Side-chain substitutions in a minibinder against a bacterial methyltransferase domain protein

The binder covered an exposed strand of a bacterial methyltransferase domain protein, together with neighbouring loops and helices, a surface mixing hydrophobic and charged side chains. The starting design, a 63-residue minibinder, paired its third strand with that target strand. All structures and binding effects here were computed, and only experiments could confirm them.

Target sequence: MALPGVDVVHDLNVIPYPFPDGAFDEIHARHVIEHVASVPAFLAELHRIAAPGARLYIETPHYSSLGSWNDPTHRWHLSAYSFDYFAVGHPAAHYAGGGFRLLRIEITFLRLWRWLGVAWLVNAVNRHPRWRIFRKTWEEYLSFIIRARDIHATLEVVKPEPEAASGLQTTQQSV

Starting binder: MSFERLYRLGGFILVAATLDFDDKKKKKKKKKKKERVLFIYPEDDIENFMKAVEKVAKRLSKQ

In silico complex, binder last:
Amino acid sequence: MALPGVDVVHDLNVIPYPFPDGAFDEIHARHVIEHVASVPAFLAELHRIAAPGARLYIETPHYSSLGSWNDPTHRWHLSAYSFDYFAVGHPAAHYAGGGFRLLRIEITFLRLWRWLGVAWLVNAVNRHPRWRIFRKTWEEYLSFIIRARDIHATLEVVKPEPEAASGLQTTQQSV
Amino acid sequence: MSFERLYRLGGFILVAATLDFDDKKKKKKKKKKKERVLFIYPEDDIENFMKAVEKVAKRLSKQ
Repeated sequence: MALPGVDVVHDLNVIPYPFPDGAFDEIHARHVIEHVASVPAFLAELHRIAAPGARLYIETPHYSSLGSWNDPTHRWHLSAYSFDYFAVGHPAAHYAGGGFRLLRIEITFLRLWRWLGVAWLVNAVNRHPRWRIFRKTWEEYLSFIIRARDIHATLEVVKPEPEAASGLQTTQQSV
Repeated sequence: MSFERLYRLGGFILVAATLDFDDKKKKKKKKKKKERVLFIYPEDDIENFMKAVEKVAKRLSKQ
């Protein structure tokens, strides 16, 4: 798919948003991050236009879902751990250049055999860190059998802060 | 609630909105509680966009 009225370039979804630094207190991005030319560049742009402490709500198909692969315009197939690379203090955070605090990662499931077992266990780490093994085991070994639907990520923008700001979360939680 | 600007970018819509809280309980005029919210949605997903705007506005007005 080529951009209309632009030179024909394979990397079609360059994301420069025409907004000043710190313009927004809250950003919702649904089913967009899987289409962008560069996930790090997209998140850096969102970081730039977000106010300190702003919340980002990102929804994207989980890589195990059929919907992640059905749409041929999808460039990226993200996991429950893909956002860790953008968290402040994460060993690989040098990719992003910007700082986010990961507040919550929720994994949704199709058909909702919501017999609480699978969805409840996979997301149990959101209730207590002791349960991180269930998400990790599912992600590493079971996800293509017990497929997810979407990832719902909640991030907080961290910037050099004025005196009035106070952080909610100080460390990343890799789960 | 007012939509300030609508932009298009590669098959997506970007809507900058200022969502005002209902201030009837505050009575003080020196307070500005505007939430500046950006929505980035697929261009063909307007119904989910409108639902998201309504849900956010409702949530913020209860604070």

Each step made substitutions in the best design so far and was compared with it.

Step 1. If tested, Tyr7His + Arg36Phe should come out far behind the starting design. Binder Tyr7, in the first strand, had rested against target Pro18 and Phe19. Binder Arg36, in the third, had formed a salt bridge with target Asp25 and hydrogen bonds to the backbone of Gly22 and Ala23, which a phenylalanine side chain cannot do. The variant could not be placed reliably on the target, so its contacts were unknown. Both substitutions were dropped.

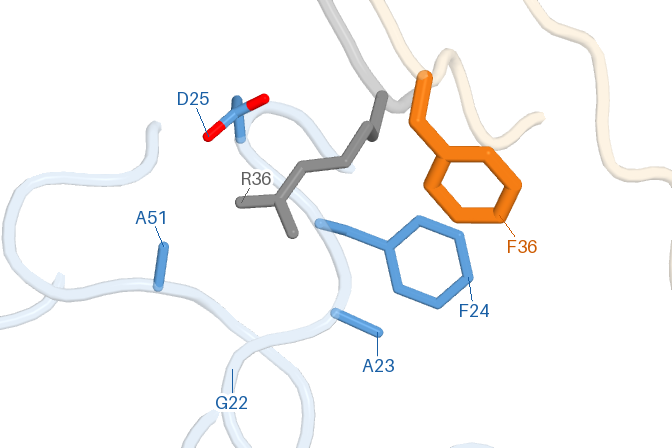
Arg36Phe laid onto the earlier pose near target Gly22 to Asp25, with the old side chain gray, the new one orange and target residues blue. Here and below, any dashes link polar atoms that lie close in one sampled model; the discussion ignores those that don't recur across predictions.

Step 2. For binding to the target, Leu9Phe + Glu35Arg was predicted to be beneficial. In the first strand, binder Leu9 had made no lasting contact, whereas the larger phenylalanine reached target His10, Leu12 and Tyr17. In the third, binder Glu35 had sat near the like-charged target Asp25, whereas arginine lay along Asp25 and formed a salt bridge with Glu26. Added hydrophobic contact and better charge matching could both have helped. The pair was carried forward.

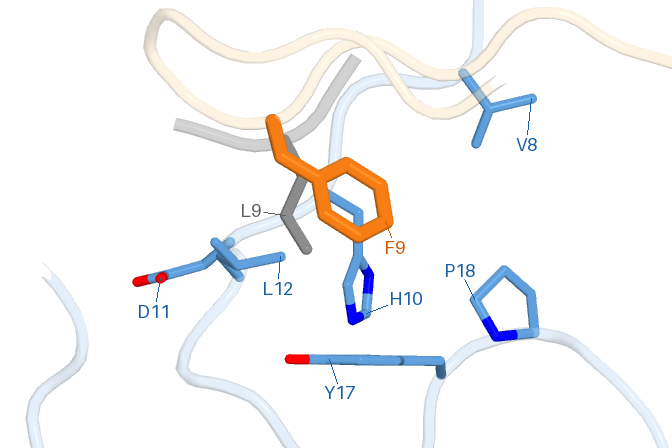
Leu9Phe near target His10, Leu12 and Tyr17, with the old binder laid onto the new pose.

Step 3. Computed for Ala52Arg: essentially unaltered binding. Alanine at this position in the binder's helix had no regular partner, while arginine touched target His28 and formed a salt bridge with target Glu59. The cost of desolvating and ordering a long charged side chain may have offset the new contacts. Ala52 stayed.

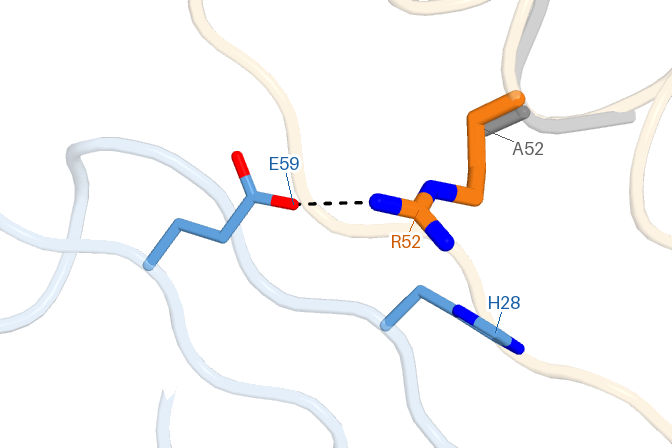
Ala52Arg with target His28 and Glu59.

Step 4. With Tyr7Leu introduced, the predicted verdict for binding was no real change. Leucine kept the binder's contact with target Pro18 and Phe19 and touched Asp7 instead of Val8. Nearby, binder Arg5 gained a hydrogen bond to the target backbone and binder Arg8 lost one. The Pro18 and Phe19 patch seemed to accept an aliphatic side chain as readily as a ring. Tyr7 was retained.

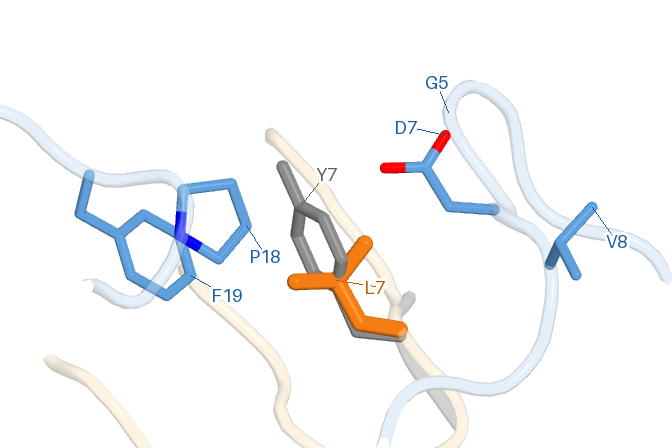
Tyr7Leu among target Asp7, Val8, Pro18 and Phe19.

Step 5. If tested, Glu4Met should come out ahead of the best design so far. Neither side chain at this position in the binder's first strand touched the target consistently, so the contacts did not explain the gain. Removing a negative charge near an acid-rich surface was one possible cause. Met4 was carried forward.

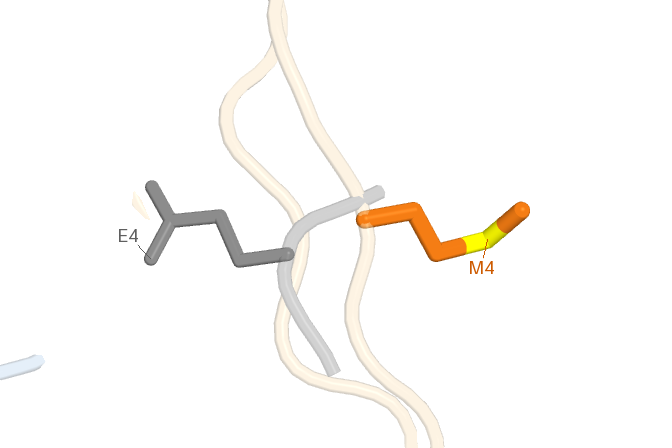
Glu4Met, with no target residue close enough to draw.

Step 6. Phe9Lys + Arg35Gly was modelled as very harmful to binding. Binder Phe9 had been nestled against target His10 to Leu12, Tyr17 and Pro18, a largely hydrophobic patch that lysine failed to engage. Glycine at binder position 35 gave up the salt bridge to target Glu26 and only grazed Asp25. The binder shifted, gaining contacts near its N-terminus while its Tyr7 left target Pro18 and Phe19. Either substitution could have been responsible, and neither was kept.

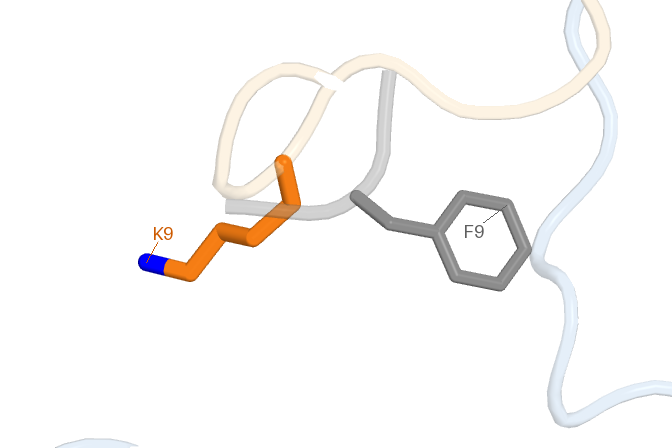
Phe9Lys, with the old binder laid onto the new pose and no target residue close enough to draw.

Step 7. Computed for Ala16Gly + Tyr41Met: much weaker binding. The methyl group of binder Ala16, in the second strand, had touched target Phe24, and glycine lost that contact. Binder Tyr41, in the third strand, had lain against target Arg30, but methionine only brushed Arg30 and Val32. Binder Asn48 also lost touch with Arg30. A flat ring probably suited the arginine better, and glycine may have loosened its strand. The pair was discarded.

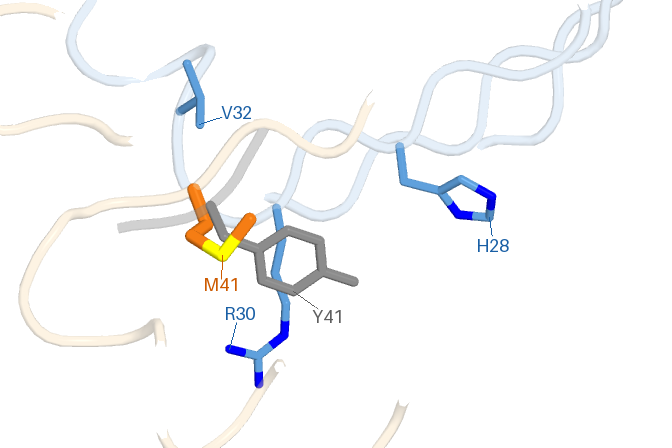
Tyr41Met beside target His28, Arg30 and Val32.

Step 8. The computed verdict for Arg36Glu + Ile40Lys was severe impairment of binding. No dependable bound arrangement emerged. In the earlier pose, glutamate at binder position 36 would have faced target Asp25 with a like charge. Lysine at 40 would have put a charge where isoleucine had fitted against the hydrophobic target Ala29, Val32 and Phe42. Either clash could plausibly have disrupted the strand pairing, and both substitutions were dropped.

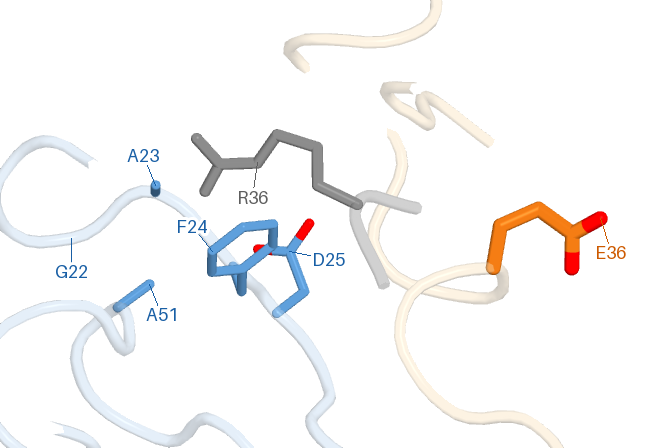
Arg36Glu laid onto the earlier pose near target Gly22 to Asp25.

Step 9. If tested, Leu6Ala + Val56Ser should fall far behind the best design so far. Binder Leu6, in the first strand, had touched target Val6 and made a backbone hydrogen bond with Gly5, whereas alanine only skimmed Val6 and Asp7. In the binder's helix, position 56 traded contact with target His28 for a hydrogen bond to Glu26. That bond apparently did not make up for shrinking two hydrophobic side chains. Neither substitution was kept.

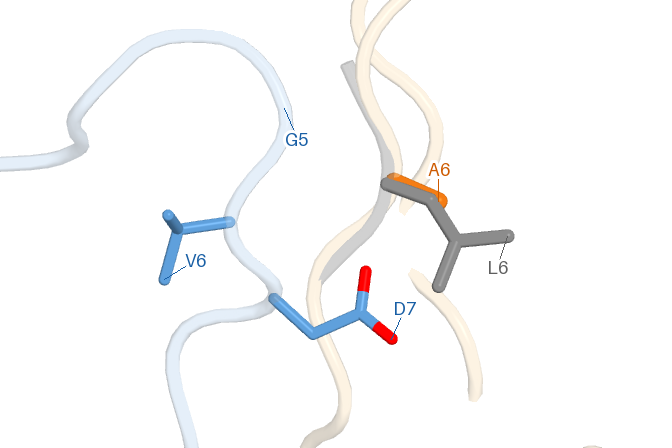
Leu6Ala next to target Gly5, Val6 and Asp7.

Step 10. For binding to the target, Phe9Leu + Asp45Leu was predicted to be strongly detrimental. Back at binder position 9, leucine touched target His10 to Leu12 and made a backbone hydrogen bond with His10, but missed Tyr17 and Pro18. In a binder loop, Leu45 met target His31 but could not replace the salt bridge from Asp45 to target Arg30. The lost ring, the lost charge pair or both may have mattered. Phe9 and Asp45 stayed.

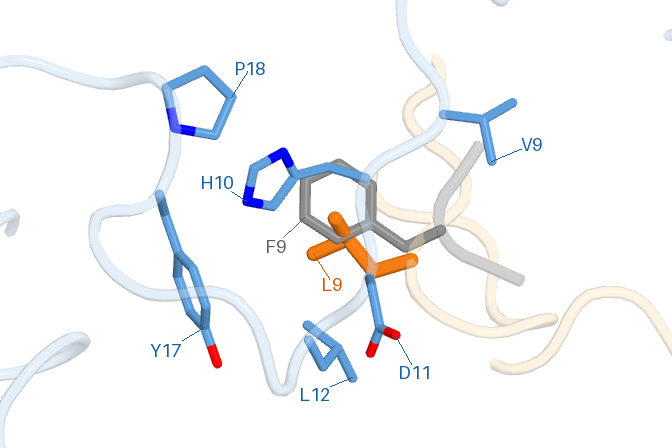
Phe9Leu with target His10 to Leu12, Tyr17 and Pro18.

Step 11. Computed for Leu19Phe + Phe39Tyr: tighter binding. Binder position 19, in the second strand, stayed out of steady contact, and Tyr39, in the third, lay against target His28 as phenylalanine had. Elsewhere, binder Leu14 and Ile40 gained contact with target Leu12, while binder Arg8 lost a backbone hydrogen bond. A subtle reseating may have helped, but the substituted residues' own contacts did not account for the gain. Both were carried forward.

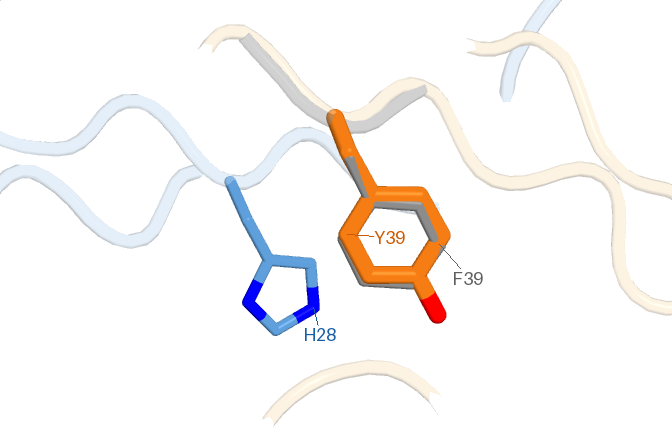
Phe39Tyr beside target His28.

Step 12. With Phe3Glu + Val15Leu introduced, the predicted verdict for binding was impairment. Neither position, in the binder's first and second strands respectively, held a target contact before or after. However, binder Leu14 and Ile40 came away from target Leu12 and binder Arg8 from Val6, while binder Arg5 gained a salt bridge with target Asp7. The effect was presumably indirect, perhaps through the packing of the binder's own sheet. The pair was dropped.

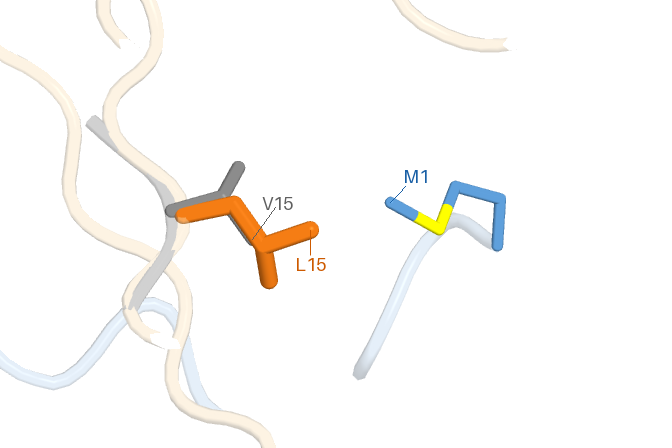
Val15Leu with target Met1.

Step 13. If tested, Ser61Glu + Lys62Arg should come out about level with the best design so far. Both positions lay at the end of the binder's helix and had no steady target partner in either form, which probably explained their tolerance. Binder Arg8 lost contact with target Val6, and binder Ile40 with target Leu12, at no evident cost. Neither substitution was adopted.

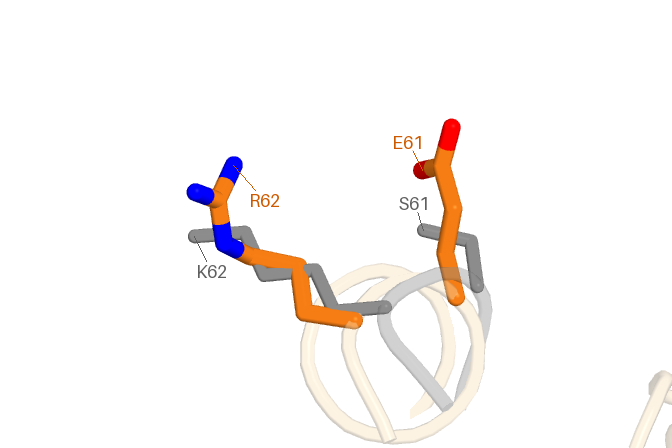
Ser61Glu + Lys62Arg, with no target residue close enough to draw.

Step 14. Arg5Lys was modelled as inconsequential for binding. It preserved the positive charge at a position in the binder's first strand where neither residue made a lasting contact. Binder Ile40 again slipped away from target Leu12, suggesting that this contact alone counted for little. Arg5 remained.

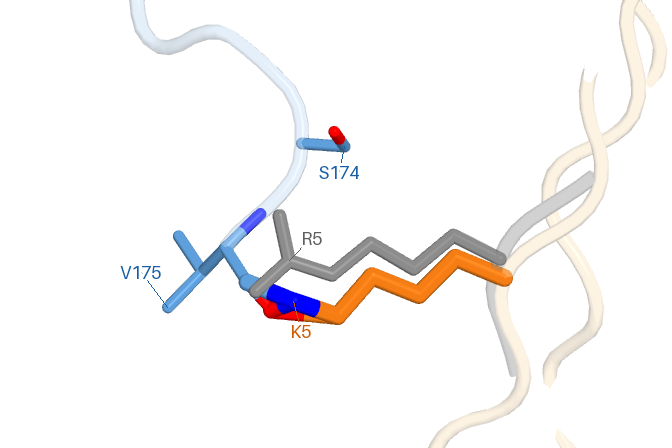
Arg5Lys with target Ser174 and Val175.

Step 15. Computed for Phe3Glu + Arg5Lys: about the same binding. Both first-strand positions of the binder remained without steady target contacts. Since Arg5Lys alone had been neutral, Phe3Glu appeared neutral too, making Val15Leu the likelier cause of the setback in step 12. The pair was not taken forward.

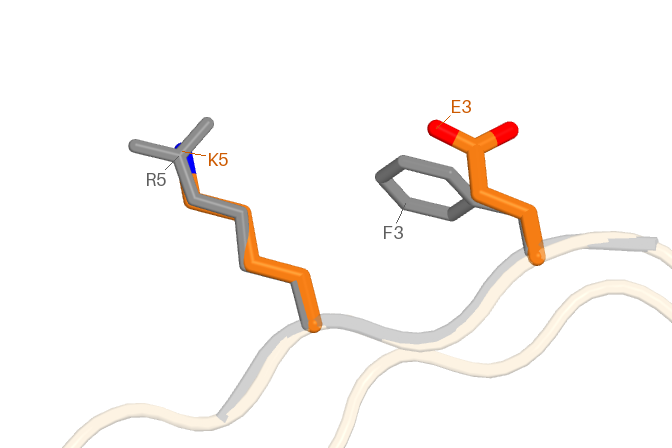
Phe3Glu + Arg5Lys, with no target residue close enough to draw.

Step 16. The computed verdict for Tyr39Ser + Asn48Gly was a large impairment of binding. Binder Tyr39 had covered target His28 and binder Asn48 had leaned on target Arg30, but the smaller replacements scarcely reached them. Binder Leu14 and Ile40 also left target Leu12, and Ile40 lost Ala29. The substitutions probably stripped cover from the target strand, and glycine may have destabilised the binder's helix. Both were dropped.

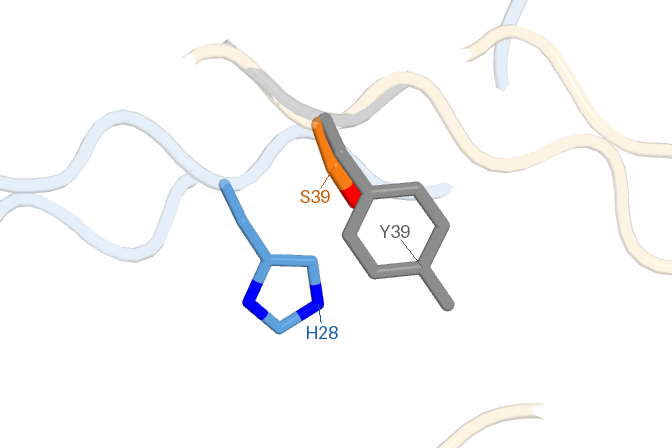
Tyr39Ser beside target His28.

Step 17. If tested, Phe3Glu + Leu14Val should roughly match the best design so far. Binder position 3 again made no steady contact. In the second strand, the shorter Val14 still touched target Phe19 but no longer reached Leu12, which binder Ile40 also lost. Binder Tyr7 and Arg8 gained contacts with target Val8, perhaps compensating. Neither substitution was kept.

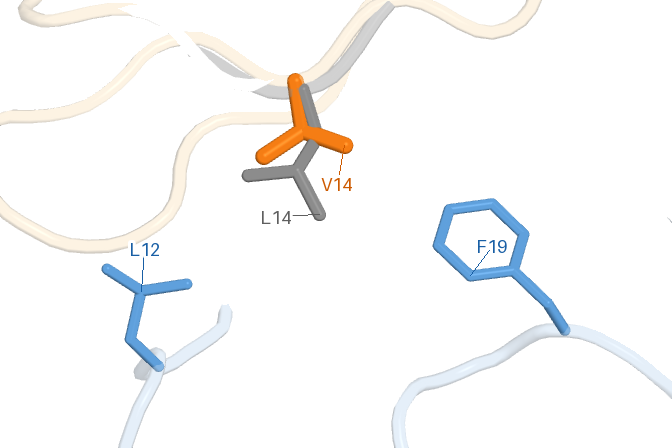
Leu14Val with target Leu12 and Phe19.

The best design overall came from step 11 and carried Glu4Met + Leu9Phe + Leu19Phe + Glu35Arg + Phe39Tyr. It was predicted to bind far better than the start, with a confidently modelled interface.

Final binder: MSFMRLYRFGGFILVAATFDFDDKKKKKKKKKKKRRVLYIYPEDDIENFMKAVEKVAKRLSKQ

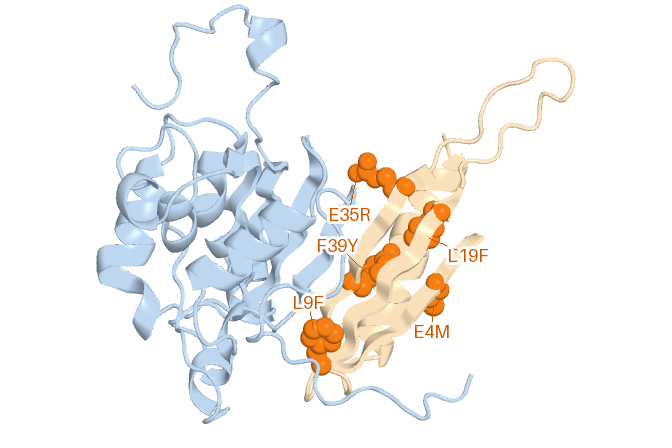
The whole final complex, with the target pale blue, the binder pale orange and side chains that differ from the start as orange spheres.

The predictions favored an interface built on backbone pairing between binder Arg36, Leu38 and Ile40 and target Asp25 to Arg30. Around it they favored complementary charges: binder Arg36 for target Asp25, binder Arg35 and Arg59 for target Glu26, and binder Asp45 for target Arg30. Aromatic rings at binder positions 39 and 41 suited target His28 and Arg30.

The rest called for hydrophobic side chains: binder Phe9 against target Leu12, Tyr17 and Pro18, Phe12 and Ile40 around target Val32, Ala16 and Leu38 at target Phe24, and Leu6 at the target's N-terminal loop. Tyrosine or leucine served at binder position 7, and leucine or valine at 14. Met4 was favored for reasons the contacts did not show.

The predictions argued against acids facing target Asp25, lysine in the hydrophobic patches, and trimming contact residues to glycine, alanine or serine. An extra salt bridge did not guarantee a gain. Because most of this evidence came from paired substitutions, it supported the overall pattern more firmly than any single position.